A histidine in a loop of the target, a helix-turn-helix protein from Symmachiella, was the most distinctive residue of this site: the starting antibody Fv held it by both its backbone and its ring. All structures and binding effects described here were predicted by a model, and none was measured in an experiment.

Target sequence: MAYVEAGDIQEILDSLKIRAAELARRTHVSRSYLSHLLSGRKSNPSKLWALQVLQLCREEHLEGIAERIQQRVEPAKSEN

Starting Fv: VH: EVQLVESGGGLVQPGGSLRLSCAASGFTDTFVLMHWVRQAPGKGLEWVAATDPEIGFTTYADSVKGRFTISADTSKNTAYLQMNSLRAEDTAVYYCARGNPKPYLAMAYWGQGTLVTVSS VL: DIQMTQSPSSLSASVGDRVTITCRASQSYGYSLAWYQQKPGKAPKLLIYSADKLASGVPSRFSGSRSGTDFTLTISSLQPEDFATYYCQQYFNTFTFGQGTKVEIK

Predicted structure:
Amino acid sequence: MAYVEAGDIQEILDSLKIRAAELARRTHVSRSYLSHLLSGRKSNPSKLWALQVLQLCREEHLEGIAERIQQRVEPAKSEN
Amino acid sequence: EVQLVESGGGLVQPGGSLRLSCAASGFTDTFVLMHWVRQAPGKGLEWVAATDPEIGFTTYADSVKGRFTISADTSKNTAYLQMNSLRAEDTAVYYCARGNPKPYLAMAYWGQGTLVTVSS
Amino acid sequence: DIQMTQSPSSLSASVGDRVTITCRASQSYGYSLAWYQQKPGKAPKLLIYSADKLASGVPSRFSGSRSGTDFTLTISSLQPEDFATYYCQQYFNTFTFGQGTKVEIK
């Protein structure tokens, strides 16, 4: 299971009411990188990018998404 | 006033061990990434390891994986680098460094460095 | 890992000159790039993060930009205190520094 799934990305976009280009900029990746993750063309996002997404989710108080991502990044520490 | 202070450097023989400490003070942020970065004499910067103790994240450079362990004690605001099986090529000034909320991954704050010399 | 090729390795310039330093990434990844300044005997100092965002307390003569895999640090008017070595660093999939650029003031 990838650190961040396409469904997680879509849920973030919907919750924040932002476009994919804005999320890519806020998480410091190219628009094409994020587009490929959304389309399923890429299925293995980097762990460091997942940490930046996790940080964004906590700053924006998207706690459900944040907890799912944290559990995938470091399952032994997330403590459910 | 924010501050990072490294300690624990010194002279050690090949195959030996050292533990470095990085004491942080004056920081109020949560979810911080702490780094160790080294610089061999006359050389450039080389990242060594990072941790975010709030989420239990750790990651290592390939050159130290299996030999070095990064950890932290959040109650003491201190990060550590346990260095085992030291080699001559580990000789360097070791800096600790820290992100903040912006930037989280880049190294916004640096300590003064502590010298590790691995020599017979 | 993404490799960072930094150029030039050294340069000499006069006070007031416009100085440009570049890093090229081995593959395209986005904006996860920082620039650091290091003076002899001192720890590095963060100048730029996210390719083009100025770090707190850094003079506005420093700026960064990205074009594809090419990242540029610009000093618009070189000052005597800007004598240093400059490093780029990718932080997309690991934390890789460029080899450094030594800037000497004439």

Numbering runs sequentially along each chain. Antibody residues carry VH or VL, and all others belong to the target.

At the start, VL Y31 and VL S32 hydrogen-bonded to the backbone of that histidine, H28, while VL S50 bonded to its side chain. Nearby, VL F92 rested against target V29, Y33 and S46. VH covered a helical surface where L48, L51 and L54 lay among polar residues.

## Design 1: VH 55

With VH I55->N, predicted affinity fell. The isoleucine, in CDR-H2, had leaned on L54 and Q70, and a polar amide was probably a poor partner for the leucine. No reliable pose emerged to confirm this, and the starting Fv remained the current lead.

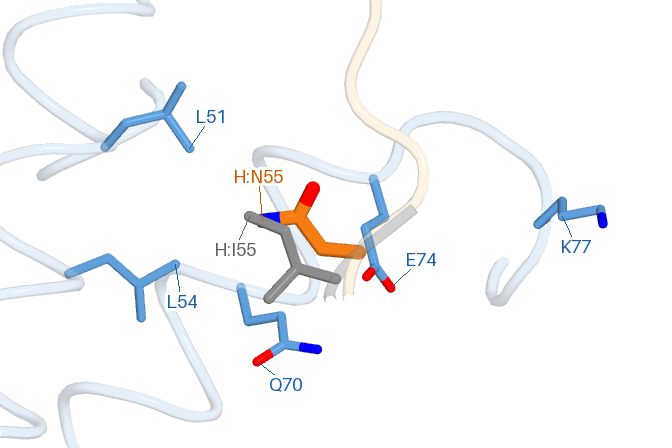
VH I55->N near target L54 and Q70, with the old side chain gray, the new one orange and target residues blue. Each close-up shows one of several predicted models, with close polar atoms joined by dashes; the discussion ignores those that don't recur across predictions.

## Design 2: VH 104 and VL 92

Combining VH Y104->F with VL F92->L weakened the modelled interaction. The CDR-H3 tyrosine had covered L51 and Q55, and the CDR-L3 phenylalanine had lain beside Y33. One lost a hydroxyl and the other its ring, but the complex was too uncertain to show which loss mattered.

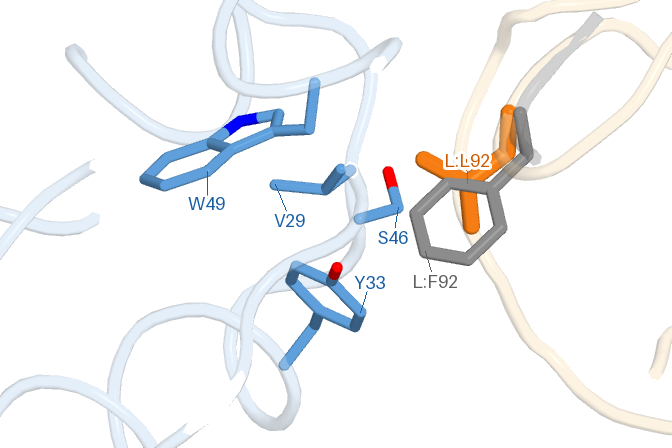
VL F92->L beside target V29, Y33, S46 and W49.

## Design 3: VH 55 and VL 29

VH I55->Y with VL Y29->L was predicted to destabilize the complex severely. Tyrosine may have been too bulky for the space by L54 and Q70, or the CDR-L1 substitution may have disturbed that position's backbone hydrogen bond to S30. Without a dependable pose, both explanations stayed open.

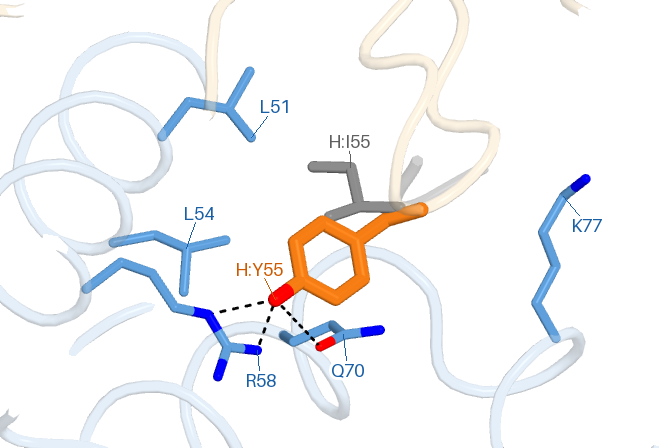
VH I55->Y near target L54, R58 and Q70.

## Design 4: VH 31 and VH 105

Predicted affinity fell sharply with VH F31->I and VH L105->P. The CDR-H1 ring had lain along R58, and the CDR-H3 leucine against L48 and Q52. Isoleucine lacks a flat face and proline constrains the backbone, so either could have spoiled the fit. The new contacts could not be assigned with confidence.

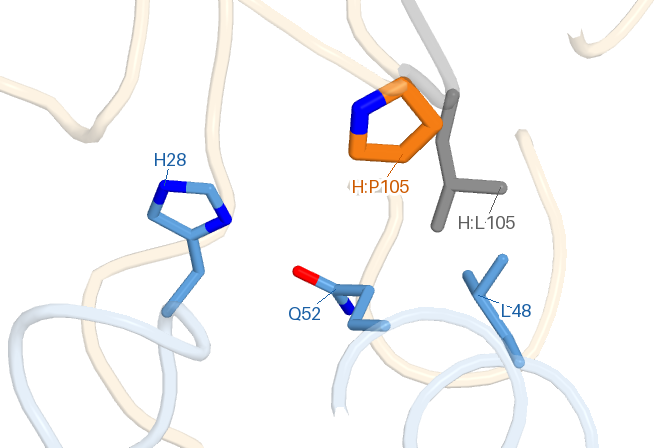
VH L105->P near target H28, L48 and Q52.

## Design 5: VL 29 and VL 92

With VL Y29->V and VL F92->L, the modelled interaction got much stronger, and this became the current lead. The valine gave up the backbone bond to S30 and only grazed H28. The leucine covered less than the ring had, but kept the Y33 contact and a backbone hydrogen bond to S46.

Meanwhile, VL Y91 settled against H28 and replaced VL S50 as its hydrogen-bond partner. The smaller side chains perhaps let VL reseat around the histidine, though neither substitution could be credited alone.

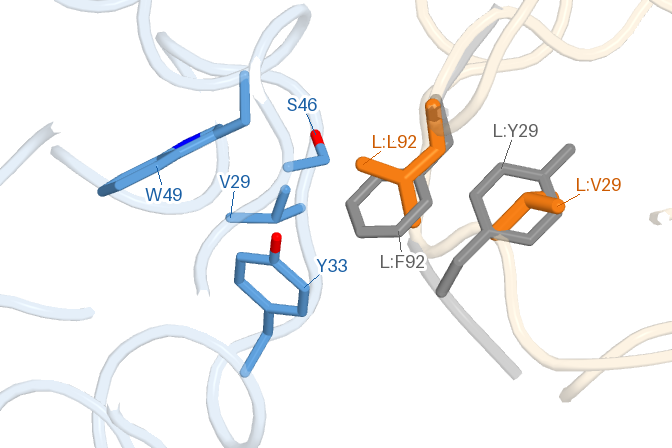
VL F92->L and VL Y29->V with target V29, Y33, S46 and W49.

## Design 6: VL 50 and VL 52

VL S50->Q and VL D52->E, both in CDR-L2, left predicted affinity about level. The serine had hydrogen-bonded to R25, whereas glutamine bonded to the R25 backbone and to H28. Glutamate, despite its matching charge, lost the aspartate's salt bridge to R25. Gains and losses may have cancelled, and neither substitution was kept.

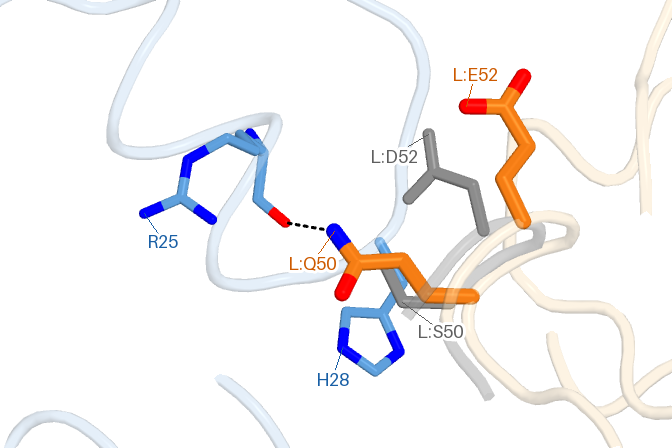
VL S50->Q and VL D52->E beside target R25 and H28.

## Design 7: VH 104

On its own, VH Y104->F was predicted to destabilize the complex. Phenylalanine retained the contacts with L51 and Q55 and added Q52, so lost contacts did not explain the result. The hydroxyl may have suited these partly polar surroundings, and the current lead kept it.

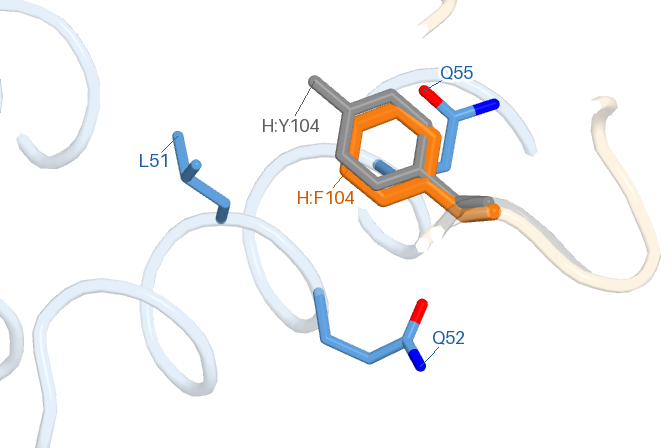
VH Y104->F against target L51, Q52 and Q55.

## Design 8: VH 55 and VL 29

The modelled interaction got much weaker with VH I55->V and VL V29->F. The shorter VH side chain kept L54 but traded Q70 for L51, while the new VL ring only brushed H28, as valine had. Reduced reach in VH or unproductive bulk in VL could have been responsible.

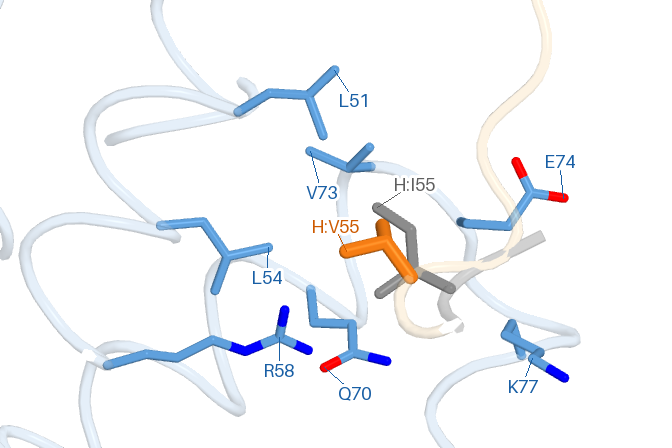
VH I55->V among target L51, L54 and Q70.

## Design 9: VH 57 and VL 92

VH F57->M together with VL L92->P made predicted affinity fall steeply. The CDR-H2 ring had covered K47, L48 and L51, and the leucine had engaged Y33 and S46. The Fv now sat differently, with both new residues against L38 and S39. Removing a support from each chain at once probably undermined the original pose.

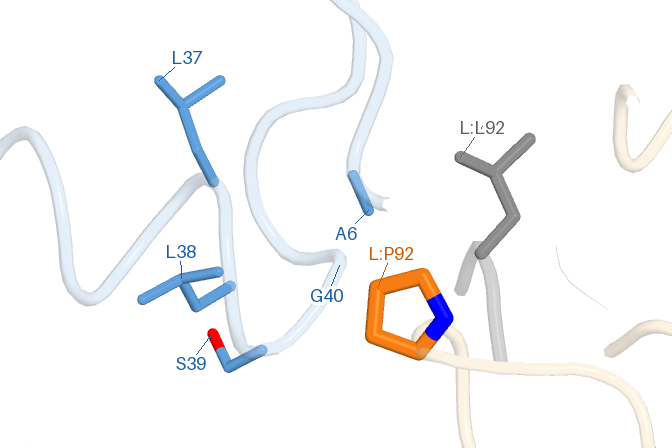
VL L92->P near target A6, L38 and S39, with the old binder laid onto the new pose.

## Design 10: VH 106

VH A106->L was predicted to stabilize the complex and entered the current lead. Neither alanine nor leucine at this CDR-H3 position touched the target steadily. However, neighbouring VH L105 gained contact with L51, while VH F57 lost L48. The benefit was presumably indirect, perhaps from the larger side chain bracing the loop.

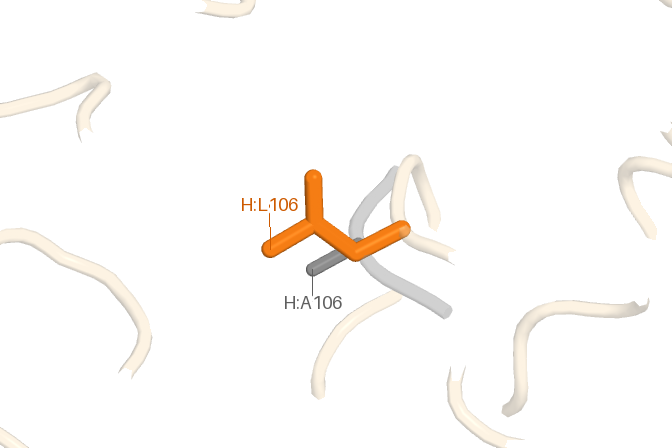
VH A106->L, with no target residue close enough to be drawn.

## Design 11: VH 52 and VH 104

Predicted affinity rose with VH D52->L and VH Y104->F, and both were carried forward. The CDR-H2 aspartate had made no lasting contact, whereas leucine reached L51. Phenylalanine again added Q52 to L51 and Q55. Elsewhere, VH F31 gained L54, and VH E54 formed a salt bridge with R58.

Because VH Y104->F alone had been unfavorable in an earlier background, the leucine was the likelier source of the gain. It plausibly helped by replacing a charge beside a hydrophobic patch.

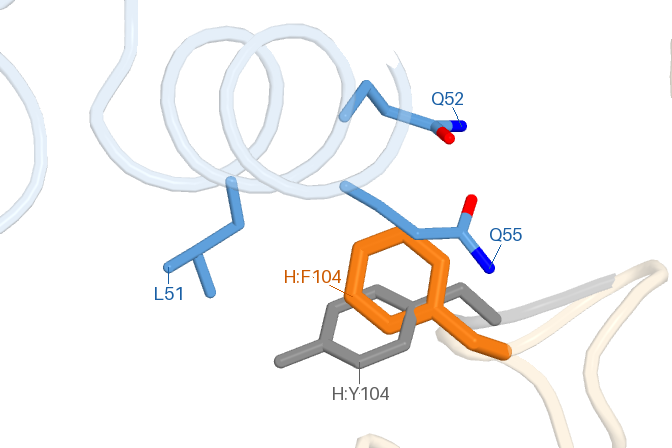
VH Y104->F beside target L51, Q52 and Q55.

## Design 12: VL 91

VL Y91->F left the modelled interaction essentially unchanged and was not adopted. The ring stayed against H28, but its hydrogen bond went with the hydroxyl, and VH L105 lost Q52. VL S50 took over the bond to H28, which may have compensated.

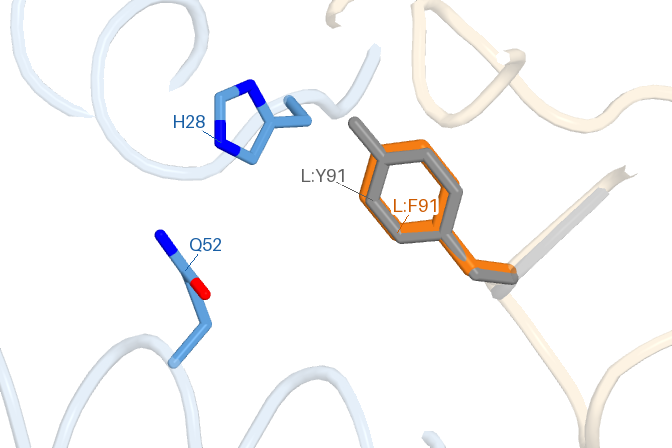
VL Y91->F near target H28 and Q52.

## Design 13: VL 92

With VL L92->T, predicted affinity fell. The backbone hydrogen bond to S46 survived, but the contact with Y33 did not. This single substitution suggested that the position also needed a hydrophobic side chain long enough to reach the target's ring.

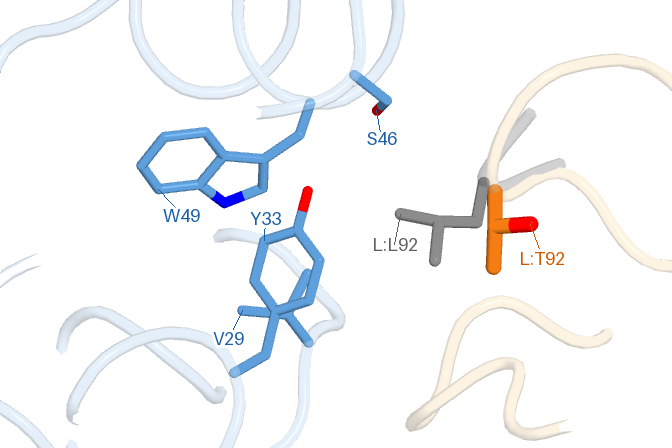
VL L92->T beside target V29, Y33, S46 and W49.

## Design 14: VL 29 and VL 91

The pair VL V29->H and VL Y91->S was predicted to destabilize the complex. The new histidine only skimmed the H28 loop, and serine lost both the packing and the hydrogen bond to H28. VL S50 again stepped in, but the VH E54 salt bridge disappeared, as did VH L105's contacts with L51 and Q52. Comparison with design 12 pointed to the missing ring, although the other substitution may have contributed.

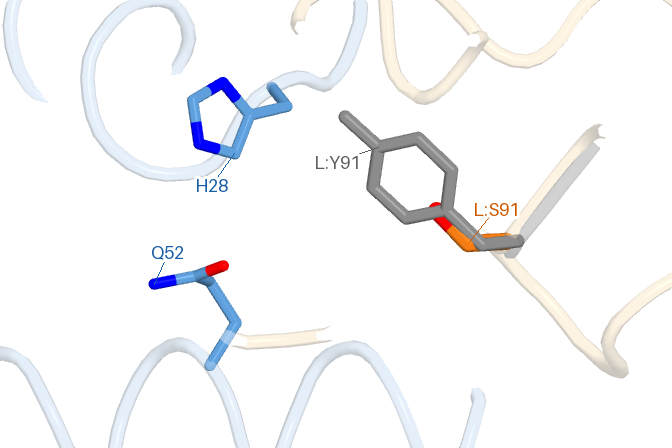
VL Y91->S near target H28 and Q52.

## Design 15: VH 56

Predicted affinity held steady with VH G56->I, so glycine stayed. It had lightly touched E74 and K77, whereas isoleucine lay against E74 and P75 and hydrogen-bonded to E74 through its backbone. The cost of replacing a flexible loop glycine may have offset these peripheral contacts.

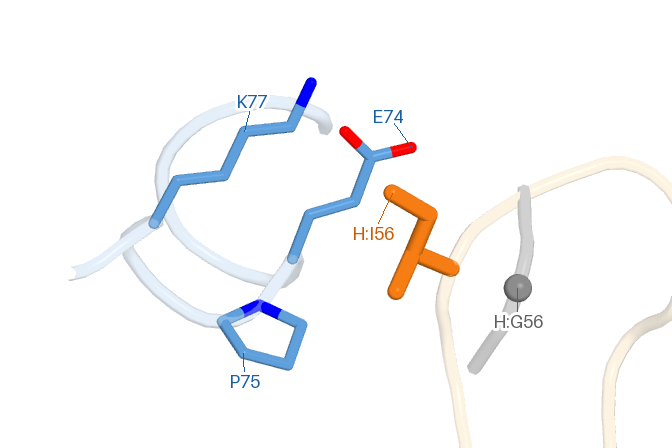
VH G56->I beside target E74, P75 and K77.

## Design 16: VH 54 and VH 58

VH E54->W with VH T58->N made no appreciable difference to the modelled interaction, and neither was retained. Tryptophan lay against R58 in place of the salt bridge, possibly an even trade, since arginine pairs well with aromatic rings as well as acids. Asparagine, like threonine before it, hardly reached E74.

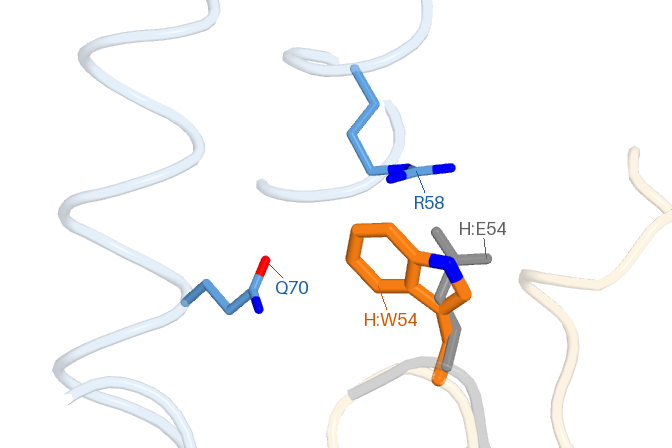
VH E54->W near target R58 and Q70.

## Design 17: VH 33 and VL 32

The modelled interaction got weaker with VH L33->I and VL S32->R. The VH substitution removed a faint contact with L51. Arginine kept one of serine's bonds to the H28 backbone and added bonds to Q52 and the T27 backbone, but VH L105 lost Q52. Crowding or partial burial of the charge may have outweighed the new bonds.

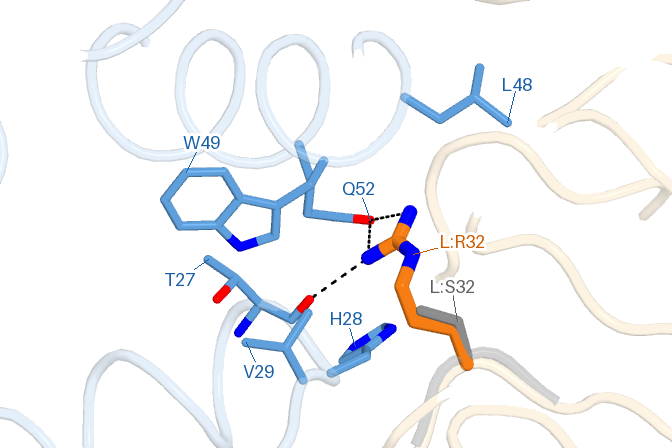
VL S32->R among target T27, H28, V29 and Q52.

## Design 18: VH 104 and VL 92

After VH F104->P and VL L92->F, predicted affinity fell. Proline kept only Q55, losing L51 and Q52. Also gone were VH P101's backbone bond to Q55, VH L105's contact with L51 and the VH E54 salt bridge. The VL ring regained target V29, so a disrupted CDR-H3 seemed the likelier cause, though the pair could not be separated.

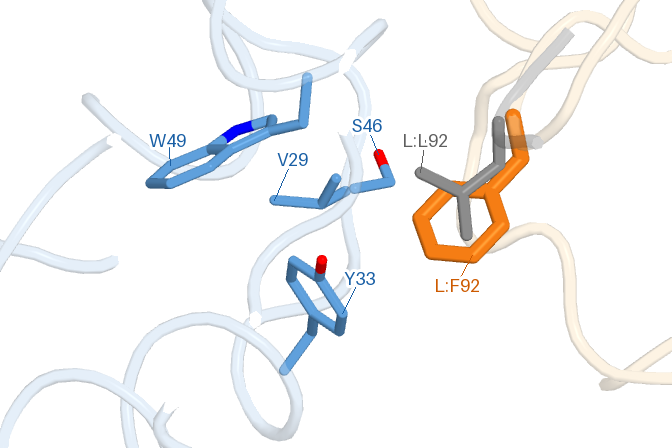
VL L92->F beside target V29, Y33, S46 and W49.

## What the predictions favored

Design 11 was the best overall, with predicted affinity far above that of the starting Fv. It carried VH D52->L, VH Y104->F, VH A106->L, VL Y29->V and VL F92->L.

Final Fv: VH: EVQLVESGGGLVQPGGSLRLSCAASGFTDTFVLMHWVRQAPGKGLEWVAATLPEIGFTTYADSVKGRFTISADTSKNTAYLQMNSLRAEDTAVYYCARGNPKPFLLMAYWGQGTLVTVSS VL: DIQMTQSPSSLSASVGDRVTITCRASQSVGYSLAWYQQKPGKAPKLLIYSADKLASGVPSRFSGSRSGTDFTLTISSLQPEDFATYYCQQYLNTFTFGQGTKVEIK

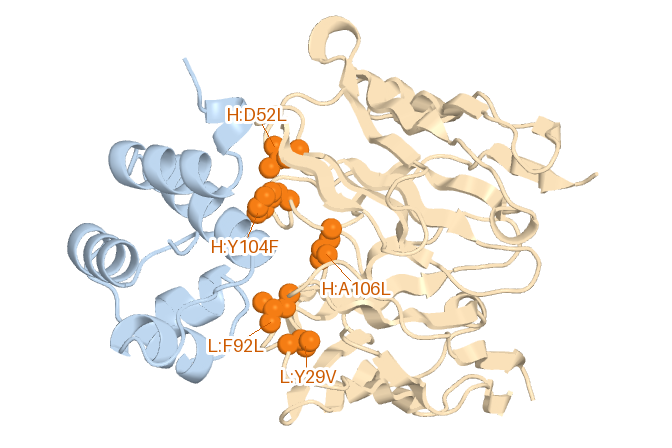
The whole final complex, with the target pale blue, the binder pale orange and side chains that differ from the start as orange spheres.

Around H28, the predictions favored backbone hydrogen bonds from VL Y31 and a small VL S32, plus an aromatic ring at VL 91 whose hydroxyl was dispensable. A compact valine at VL 29 worked together with leucine at VL 92, which reached Y33.

On the helical surface, they favored hydrophobic cover for L48, L51 and L54, supplied by rings at VH 31, VH 57 and VH 104 and leucines at VH 52 and VH 105. Isoleucine suited VH 55 beside Q70, and leucine at VH 106 appeared to help indirectly. VL D52 and VH E54 paired with R25 and R58, although these salt bridges seemed exchangeable for other contacts.

The predictions disfavored threonine at VL 92 and asparagine at VH 55, as well as designs that put proline at contacting CDR3 positions or arginine at VL 32. Extra contacts alone were not enough: the modelled interaction was strongest when the histidine loop and the leucine patch were held together.